Side-chain substitutions in a nanobody modelled against a DUF2188 domain protein

The target was a DUF2188 domain-containing protein from Rhizobiaceae, with the sequence: MTWQIVLNDGSRHEVSGDIHFESVRGSKRICPSPIAASGDILVRAVEQHDIVLESPHGHHYKAAVEMVDGKWRVVGL

The starting binder was a nanobody of 122 residues: DVQLVESGGGSVQAGGSLRLSCAASGRTSSIYLMAWFRQAPGKEREFVVAIDWNGGYPSYADSVKGRFTISVDNAKDTVYLQMNSLKPEDTAVYYCAAVVRIPGSRRFKTYWGLGTQVTVSS

Backbone model:
Amino acid sequence: MTWQIVLNDGSRHEVSGDIHFESVRGSKRICPSPIAASGDILVRAVEQHDIVLESPHGHHYKAAVEMVDGKWRVVGL
Amino acid sequence: DVQLVESGGGSVQAGGSLRLSCAASGRTSSIYLMAWFRQAPGKEREFVVAIDWNGGYPSYADSVKGRFTISVDNAKDTVYLQMNSLKPEDTAVYYCAAVVRIPGSRRFKTYWGLGTQVTVSS
Repeated sequence: MTWQIVLNDGSRHEVSGDIHFESVRGSKRICPSPIAASGDILVRAVEQHDIVLESPHGHHYKAAVEMVDGKWRVVGL
Repeated sequence: DVQLVESGGGSVQAGGSLRLSCAASGRTSSIYLMAWFRQAPGKEREFVVAIDWNGGYPSYADSVKGRFTISVDNAKDTVYLQMNSLKPEDTAVYYCAAVVRIPGSRRFKTYWGLGTQVTVSS
């Protein structure tokens, strides 16, 4: 089962990581979670800021990619 | 905005070393990340390394780990890429990139240098 980063051009790119969630006022959103993917995709995701993270089951989450201390992570928007 | 000028490319034999520089100017205080990419003829552009402009911890592509080292000189707004143990497959145009905060926005814009050629002969 794999997660995907979906970019503004509709392209889908495999990402691995242990994705964590929190409940905020009855909605789920992503806690900061470490990820790995192609570096080109990660830089494109940072530039775009607003990306979609798609679960292995097709659920969509608004997210952003950032790099902190040399580690890539997704955060919920 | 941000302008990037690469230098230090050239030709070397396999096993050799080169040091690339990328000097940034303009709105350099708004830089979030610096990165190197490379593109060989007939291939897609490939990520090499990224570094937090202020944080100092780099993220390397697996193909270059242990051979390439990035560093930042914030006093000169310059990043360096030390490339050791070069192989013919490292032959490419190397591009410096800066991911820069857009004022008043959560978005970024990437600025690219013109590239510097690295050629590694057998």

Residues were numbered sequentially along each chain, not by an antibody scheme. All structures and outcomes were computed rather than measured, so every effect on binding is a prediction.

The site on the target comprised helical residues (Gly39, Asp40, Val43, Val46, Glu47, Gln48), strand residues (including Met67, Val68 and Trp72) and nearby loops. In CDR1 of the binder, Tyr32 lay against target Val46 and hydrogen-bonded to the backbone of Met67, while Leu33 met that methionine directly. CDR2 faced target Asp69, Gly70 and Trp72, and CDR3 ran along Val46, Glu47 and His49. The binder's framework residues Phe37 and Phe47 covered the target's helical surface around Val43, and its Arg45 formed a salt bridge with Asp40. Each step altered the baseline, meaning the best design so far, which was initially the starting sequence.

With A50W+K109Y, the binder ended up binding far worse in the model. Ala50 in CDR2 had rested against target Trp72. The much larger tryptophan also reached Val43 and Met67, but binder Ser59 lost its hold on Trp72 and Phe47 left Val43, suggesting that the ring crowded out its neighbours. Position 109 only grazed target Glu47 as either residue.

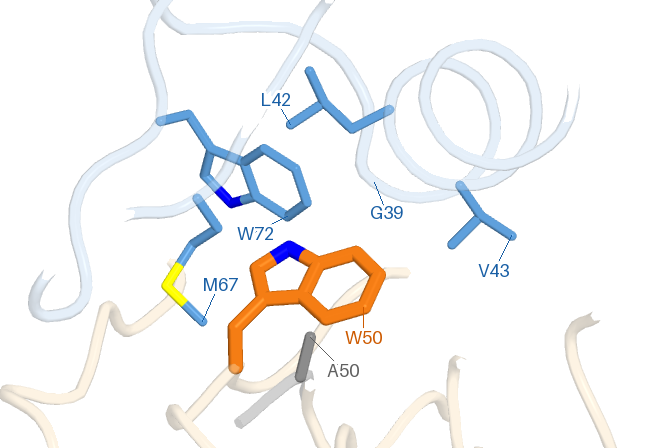
A50W near target Val43, Met67 and Trp72, with the old side chain gray, the new one orange and target residues blue. Dashes in these pictures mark polar contacts in a single prediction; the text goes by what most predictions agree on, which may be fewer bonds.

T110H seemed to diminish predicted affinity sharply. Thr110 in CDR3 had hydrogen-bonded to target Glu47 through both backbone and side chain. Histidine leaned on that glutamate and bonded to its backbone instead, while distant contacts lapsed, including the backbone bond from binder Tyr57 to Gly70. The small hydroxyl-bearing side chain probably fitted where a ring shifted the whole binder.

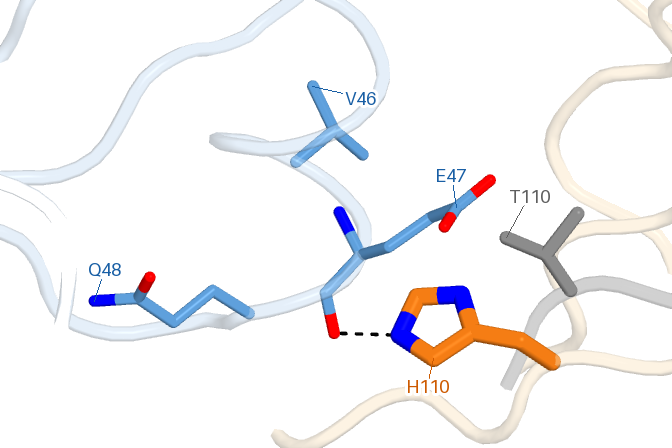
T110H beside target Val46, Glu47 and Gln48.

On this prediction, A50Y+P58L would make binding much weaker. Ala50 had touched target Trp72, and Pro58, also in CDR2, had skimmed Gly70. The variant could not be placed reliably, so its contacts offered no explanation, although a bulky ring at position 50 had again accompanied a large loss.

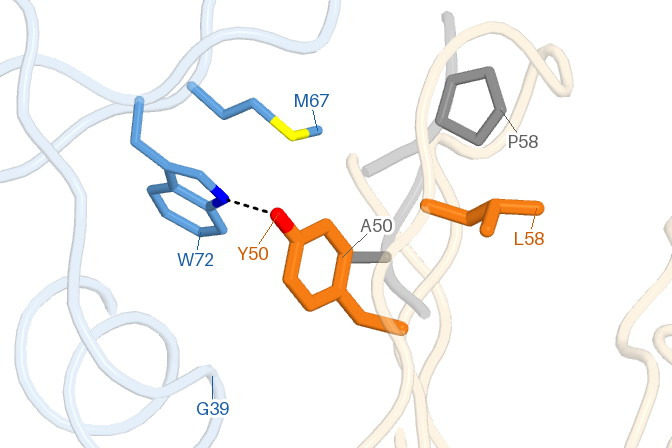
A50Y+P58L with target Gly39, Met67 and Trp72.

The S59G form of the binder was predicted to grip the target less tightly. Ser59 in CDR2 had both rested on target Trp72 and hydrogen-bonded to it. Glycine, lacking a side chain, did neither, and binder Ala50 also lost touch with the ring. The serine hydroxyl therefore appeared to help secure this edge of the interface.

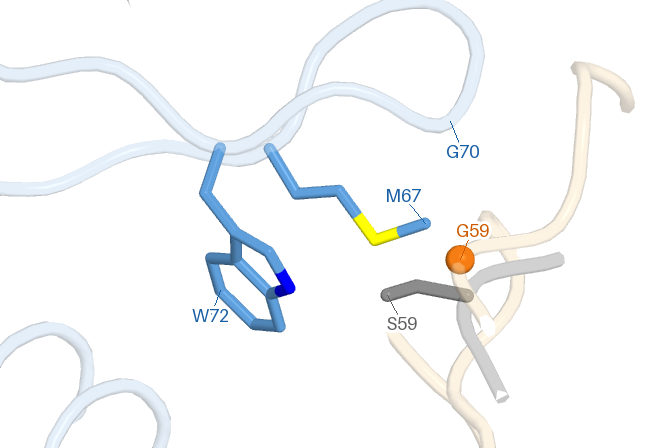
S59G near target Met67, Gly70 and Trp72.

As for L33Q+R107L, the binder ended up with far poorer predicted binding. Leu33 had lain against target Met67, whereas Arg107 in CDR3 had only brushed Glu47, Gln48 and His49. No dependable arrangement of the complex emerged. A polar amide may have suited the oily methionine poorly, but the two substitutions could not be judged separately.

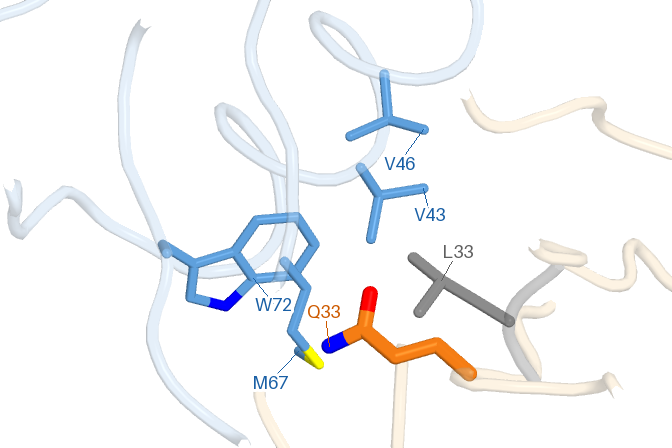
L33Q among target Val43, Val46, Met67 and Trp72.

Y57L+P58L seemed to lower the computed affinity. Tyr57 had lain against target Asp69 and shared a backbone hydrogen bond with Gly70, and leucine kept neither interaction. Leu58 reached Met67 and Trp72, and binder Asp52 settled against Met67, but Ala50 and Ser59 no longer sat snugly on Trp72. The new hydrophobic contacts apparently did not repay this rearrangement of CDR2.

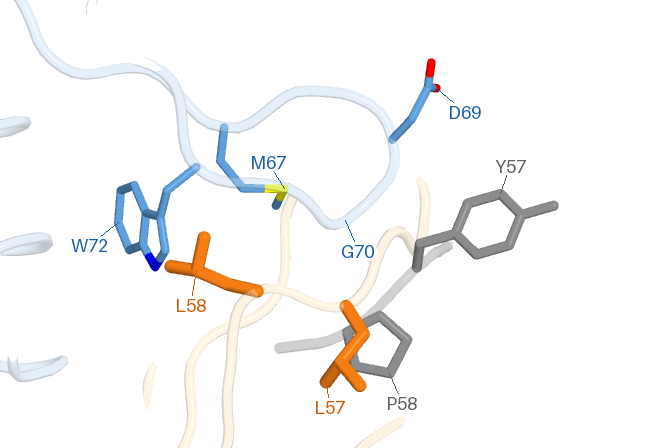
Y57L+P58L with target Met67, Asp69, Gly70 and Trp72.

According to the prediction, S59I+F108L would weaken binding greatly. Ile59 still met target Trp72 but had no hydroxyl to bond with it. In CDR3, Phe108 had covered target Val46 and Glu47 and paired with the latter backbone to backbone, whereas leucine retained only the Val46 contact. Binder Thr110 and Tyr57 lost their backbone bonds too, so both flanks of the interface seemed to loosen.

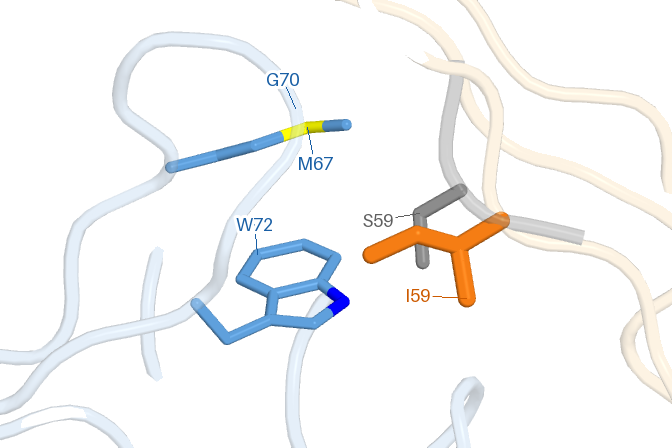
S59I near target Met67, Gly70 and Trp72.

The L33R+F108L form was expected to hold the target far less tightly. It put a charged side chain where Leu33 had met target Met67 and again removed the ring lying over Val46 and Glu47. Either change could have been costly, but the modelled complex was too uncertain to reveal new contacts.

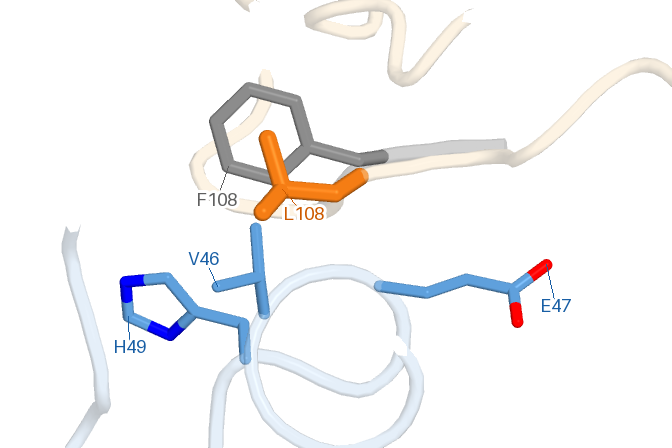
F108L beside target Val46, Glu47 and His49, with the variant laid onto the earlier design's pose.

With D52K+T110Y, the binder ended up binding worse in the model. Asp52 in CDR2 had scarcely reached target Met67, whereas lysine lay along it and bonded to its backbone. Tyr110 leaned on Val43 and Glu47 but gave up the threonine's hydrogen bonds, and binder Phe108 slipped off Val46. The ring at position 110 was a plausible cause, though lysine was not tested alone.

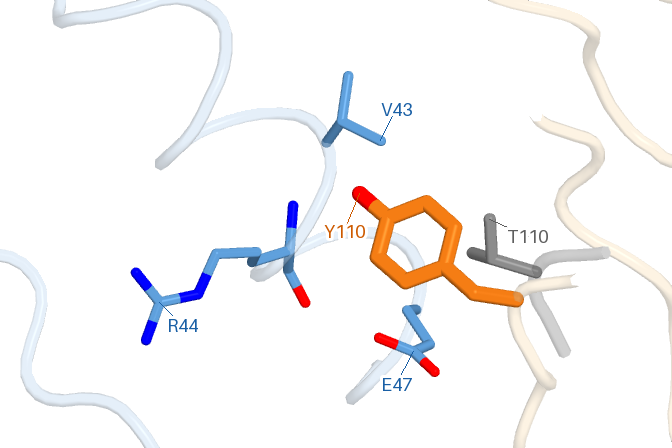
T110Y near target Val43, Arg44 and Glu47.

L33P+S59G seemed to cut predicted affinity severely, and the variant found no trustworthy position on the target. Glycine again removed the hydroxyl that had bonded to target Trp72. Since S59G alone had cost less, proline probably added to the loss, perhaps by distorting the binder's backbone where Leu33 had faced Met67.

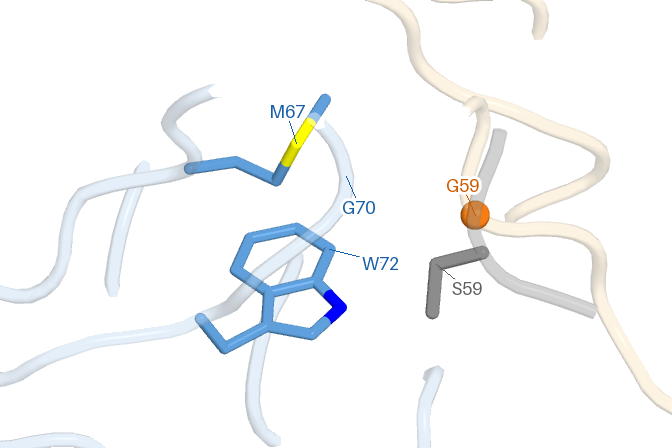
S59G with target Met67, Gly70 and Trp72.

On this prediction, L33I+R107K would make binding stronger, and the pair entered the baseline. Leucine had engaged only target Met67, but isoleucine also reached Val46 and Trp72, and binder Ala50 gained contact with Met67. Lys107 stayed as peripheral as the arginine had been. The contacts pointed to a better fit of the branched isoleucine in this hydrophobic patch, although neither substitution was isolated.

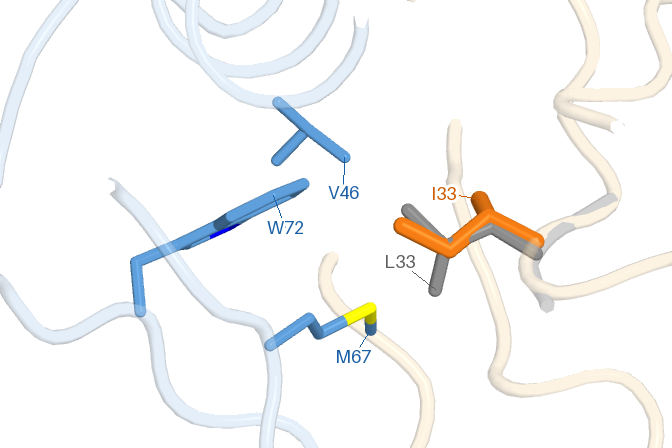
L33I among target Val46, Met67 and Trp72.

The P58Y form was predicted to grip the target much less tightly. Pro58 had only skimmed target Met67 and Gly70, and tyrosine found no lasting partner. Around it, binder Tyr57 lost its backbone bond to Gly70, while Ala50 and Ser59 no longer pressed on Trp72. Proline probably mattered by shaping CDR2 so that its neighbours could reach the target.

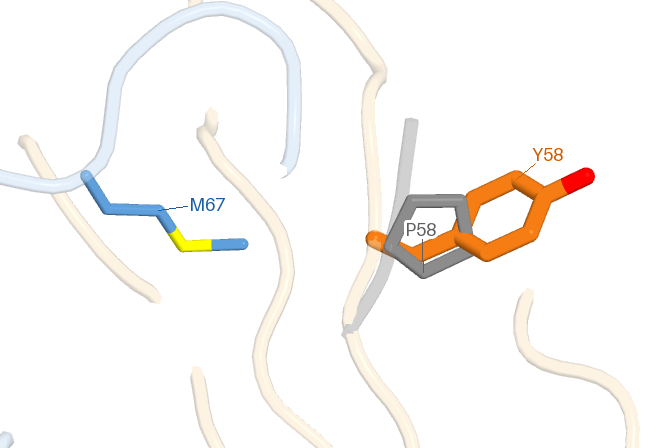
P58Y near target Met67.

As for D52E, the binder ended up with better predicted binding, and the substitution was carried forward. Aspartate had hardly touched target Met67, whereas glutamate, one methylene longer, lay against Val68 and hydrogen-bonded to the backbone of Asp69. Because the charge was unchanged, the gain most likely came from reach.

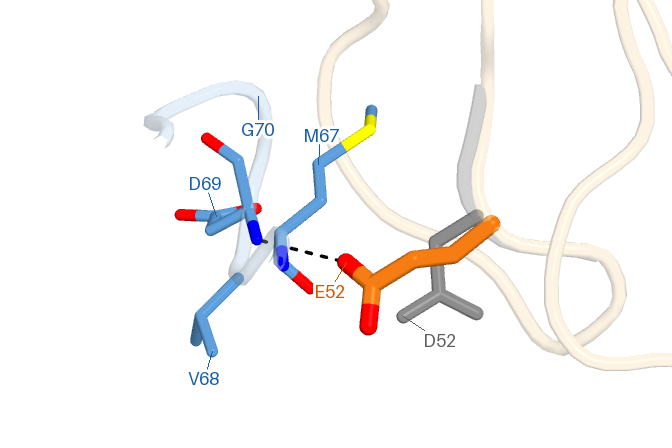
D52E beside target Met67, Val68, Asp69 and Gly70.

R101P+F108H seemed to enhance computed affinity, and both substitutions joined the baseline. His108 preserved the contact with target Val46 and the backbone pairing with Glu47, and its polar ring added a hydrogen bond to the Val46 backbone. Binder Glu52 gained a bond to the Gly70 backbone and Lys107 settled against Gln48, although Phe47 left Val43, Ala50 left Trp72 and Thr110 lost its backbone bond. Position 101 had no persistent contact as either residue, so any contribution from proline was presumably indirect, perhaps through stiffening CDR3.

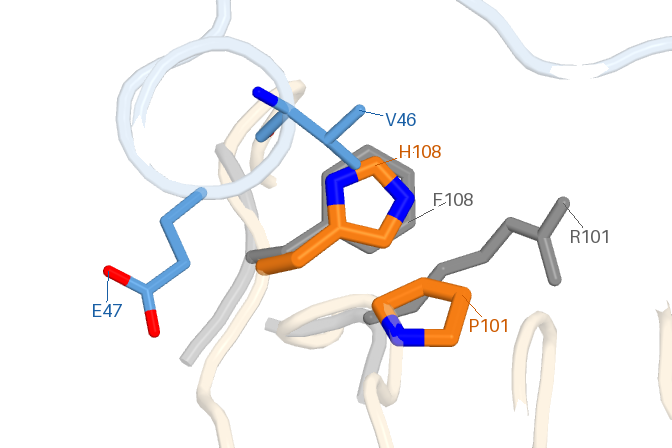
R101P+F108H with target Val46 and Glu47.

By this prediction, Y57H+S59L would make binding weaker. Tyr57 had by then only light contact with the target, and histidine restored the backbone bond to Gly70. Leu59, however, rested on Trp72 without the serine's hydrogen bond, and binder Phe47 lost a backbone bond to target Asp40. The result was consistent with a need for the hydroxyl at position 59.

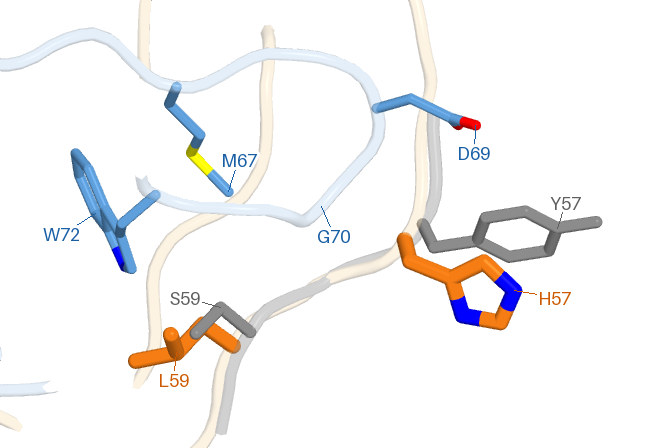
Y57H+S59L near target Met67, Asp69, Gly70 and Trp72.

The E52D+H108F form, which restored two starting residues, was expected to grip the target less tightly. Aspartate fell short of the contacts with target Met67 and Val68 and the bonds to the Asp69 and Gly70 backbone. Phenylalanine still covered Val46, but its ring could not bond to that residue's backbone. These polar interactions seemed to matter, though their shares were not resolved.

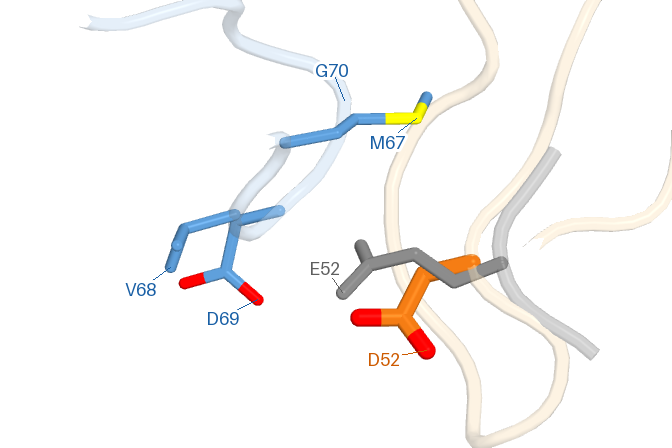
E52D beside target Met67, Val68, Asp69 and Gly70.

With I51F+P58Q, the binder ended up binding far worse in the model. Both CDR2 positions were marginal to the interface: Phe51 lost the isoleucine's faint contact with target Met67, and Gln58 merely grazed Met67 and Gly70. Yet binder Glu52 lost its hold on Val68 and its bond to Gly70, again suggesting a disturbed loop.

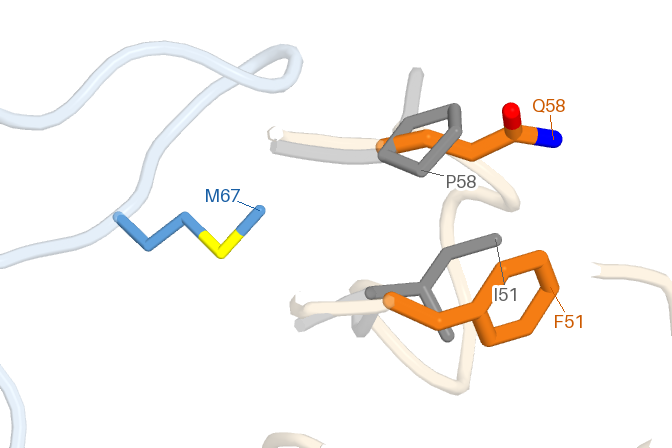
I51F+P58Q near target Met67.

The best design overall carried L33I+D52E+R101P+R107K+F108H. It was predicted to bind far better than the starting design, with a confidently modelled interface, and its sequence was: DVQLVESGGGSVQAGGSLRLSCAASGRTSSIYIMAWFRQAPGKEREFVVAIEWNGGYPSYADSVKGRFTISVDNAKDTVYLQMNSLKPEDTAVYYCAAVVPIPGSRKHKTYWGLGTQVTVSS

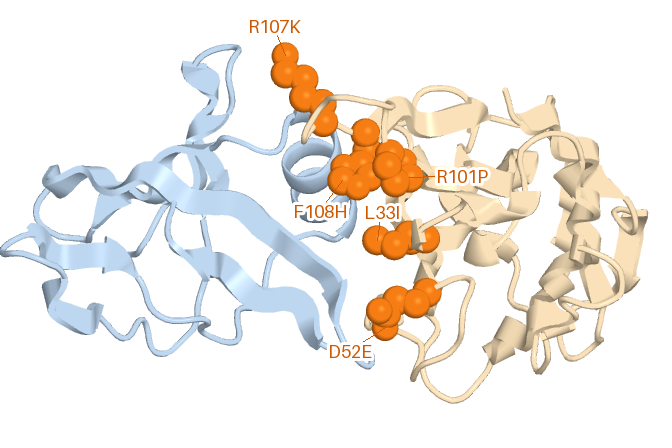
The final complex, with the target pale blue, the binder pale orange and side chains differing from the start as orange spheres.

Taken together, the predictions favored a hydrophobic centre flanked by hydrogen bonds, many of them to the target's backbone. Target Met67 and Trp72 were best met by isoleucine at binder position 33 and a small residue at 50, with Ser59 bonding to the tryptophan. Position 52 called for the reach of glutamate, which engaged the backbone of target Asp69 and Gly70 despite the nearby like charge. On the helical side, the preferred design placed a ring capable of hydrogen bonding, His108, on target Val46, and the small, polar Thr110 at Glu47. Binder Tyr32, Phe37 and Phe47, which were never varied, supplied aromatic contacts with the helical surface. At the rim, Lys107 met target Gln48, and Arg106 lay against His49 and formed a salt bridge with Asp50.

The predictions disfavored rings at binder position 110 and removal of the Ser59 hydroxyl. They also disfavored every replacement tried for Pro58, even though that residue hardly met the target. Large aromatics at 50, glutamine, arginine or proline at 33, and leucine at 108 appeared best avoided too, although each was tested only alongside another substitution. Added bulk often made new contacts while displacing established ones, so the predictions generally favored modest changes that preserved the surrounding fit.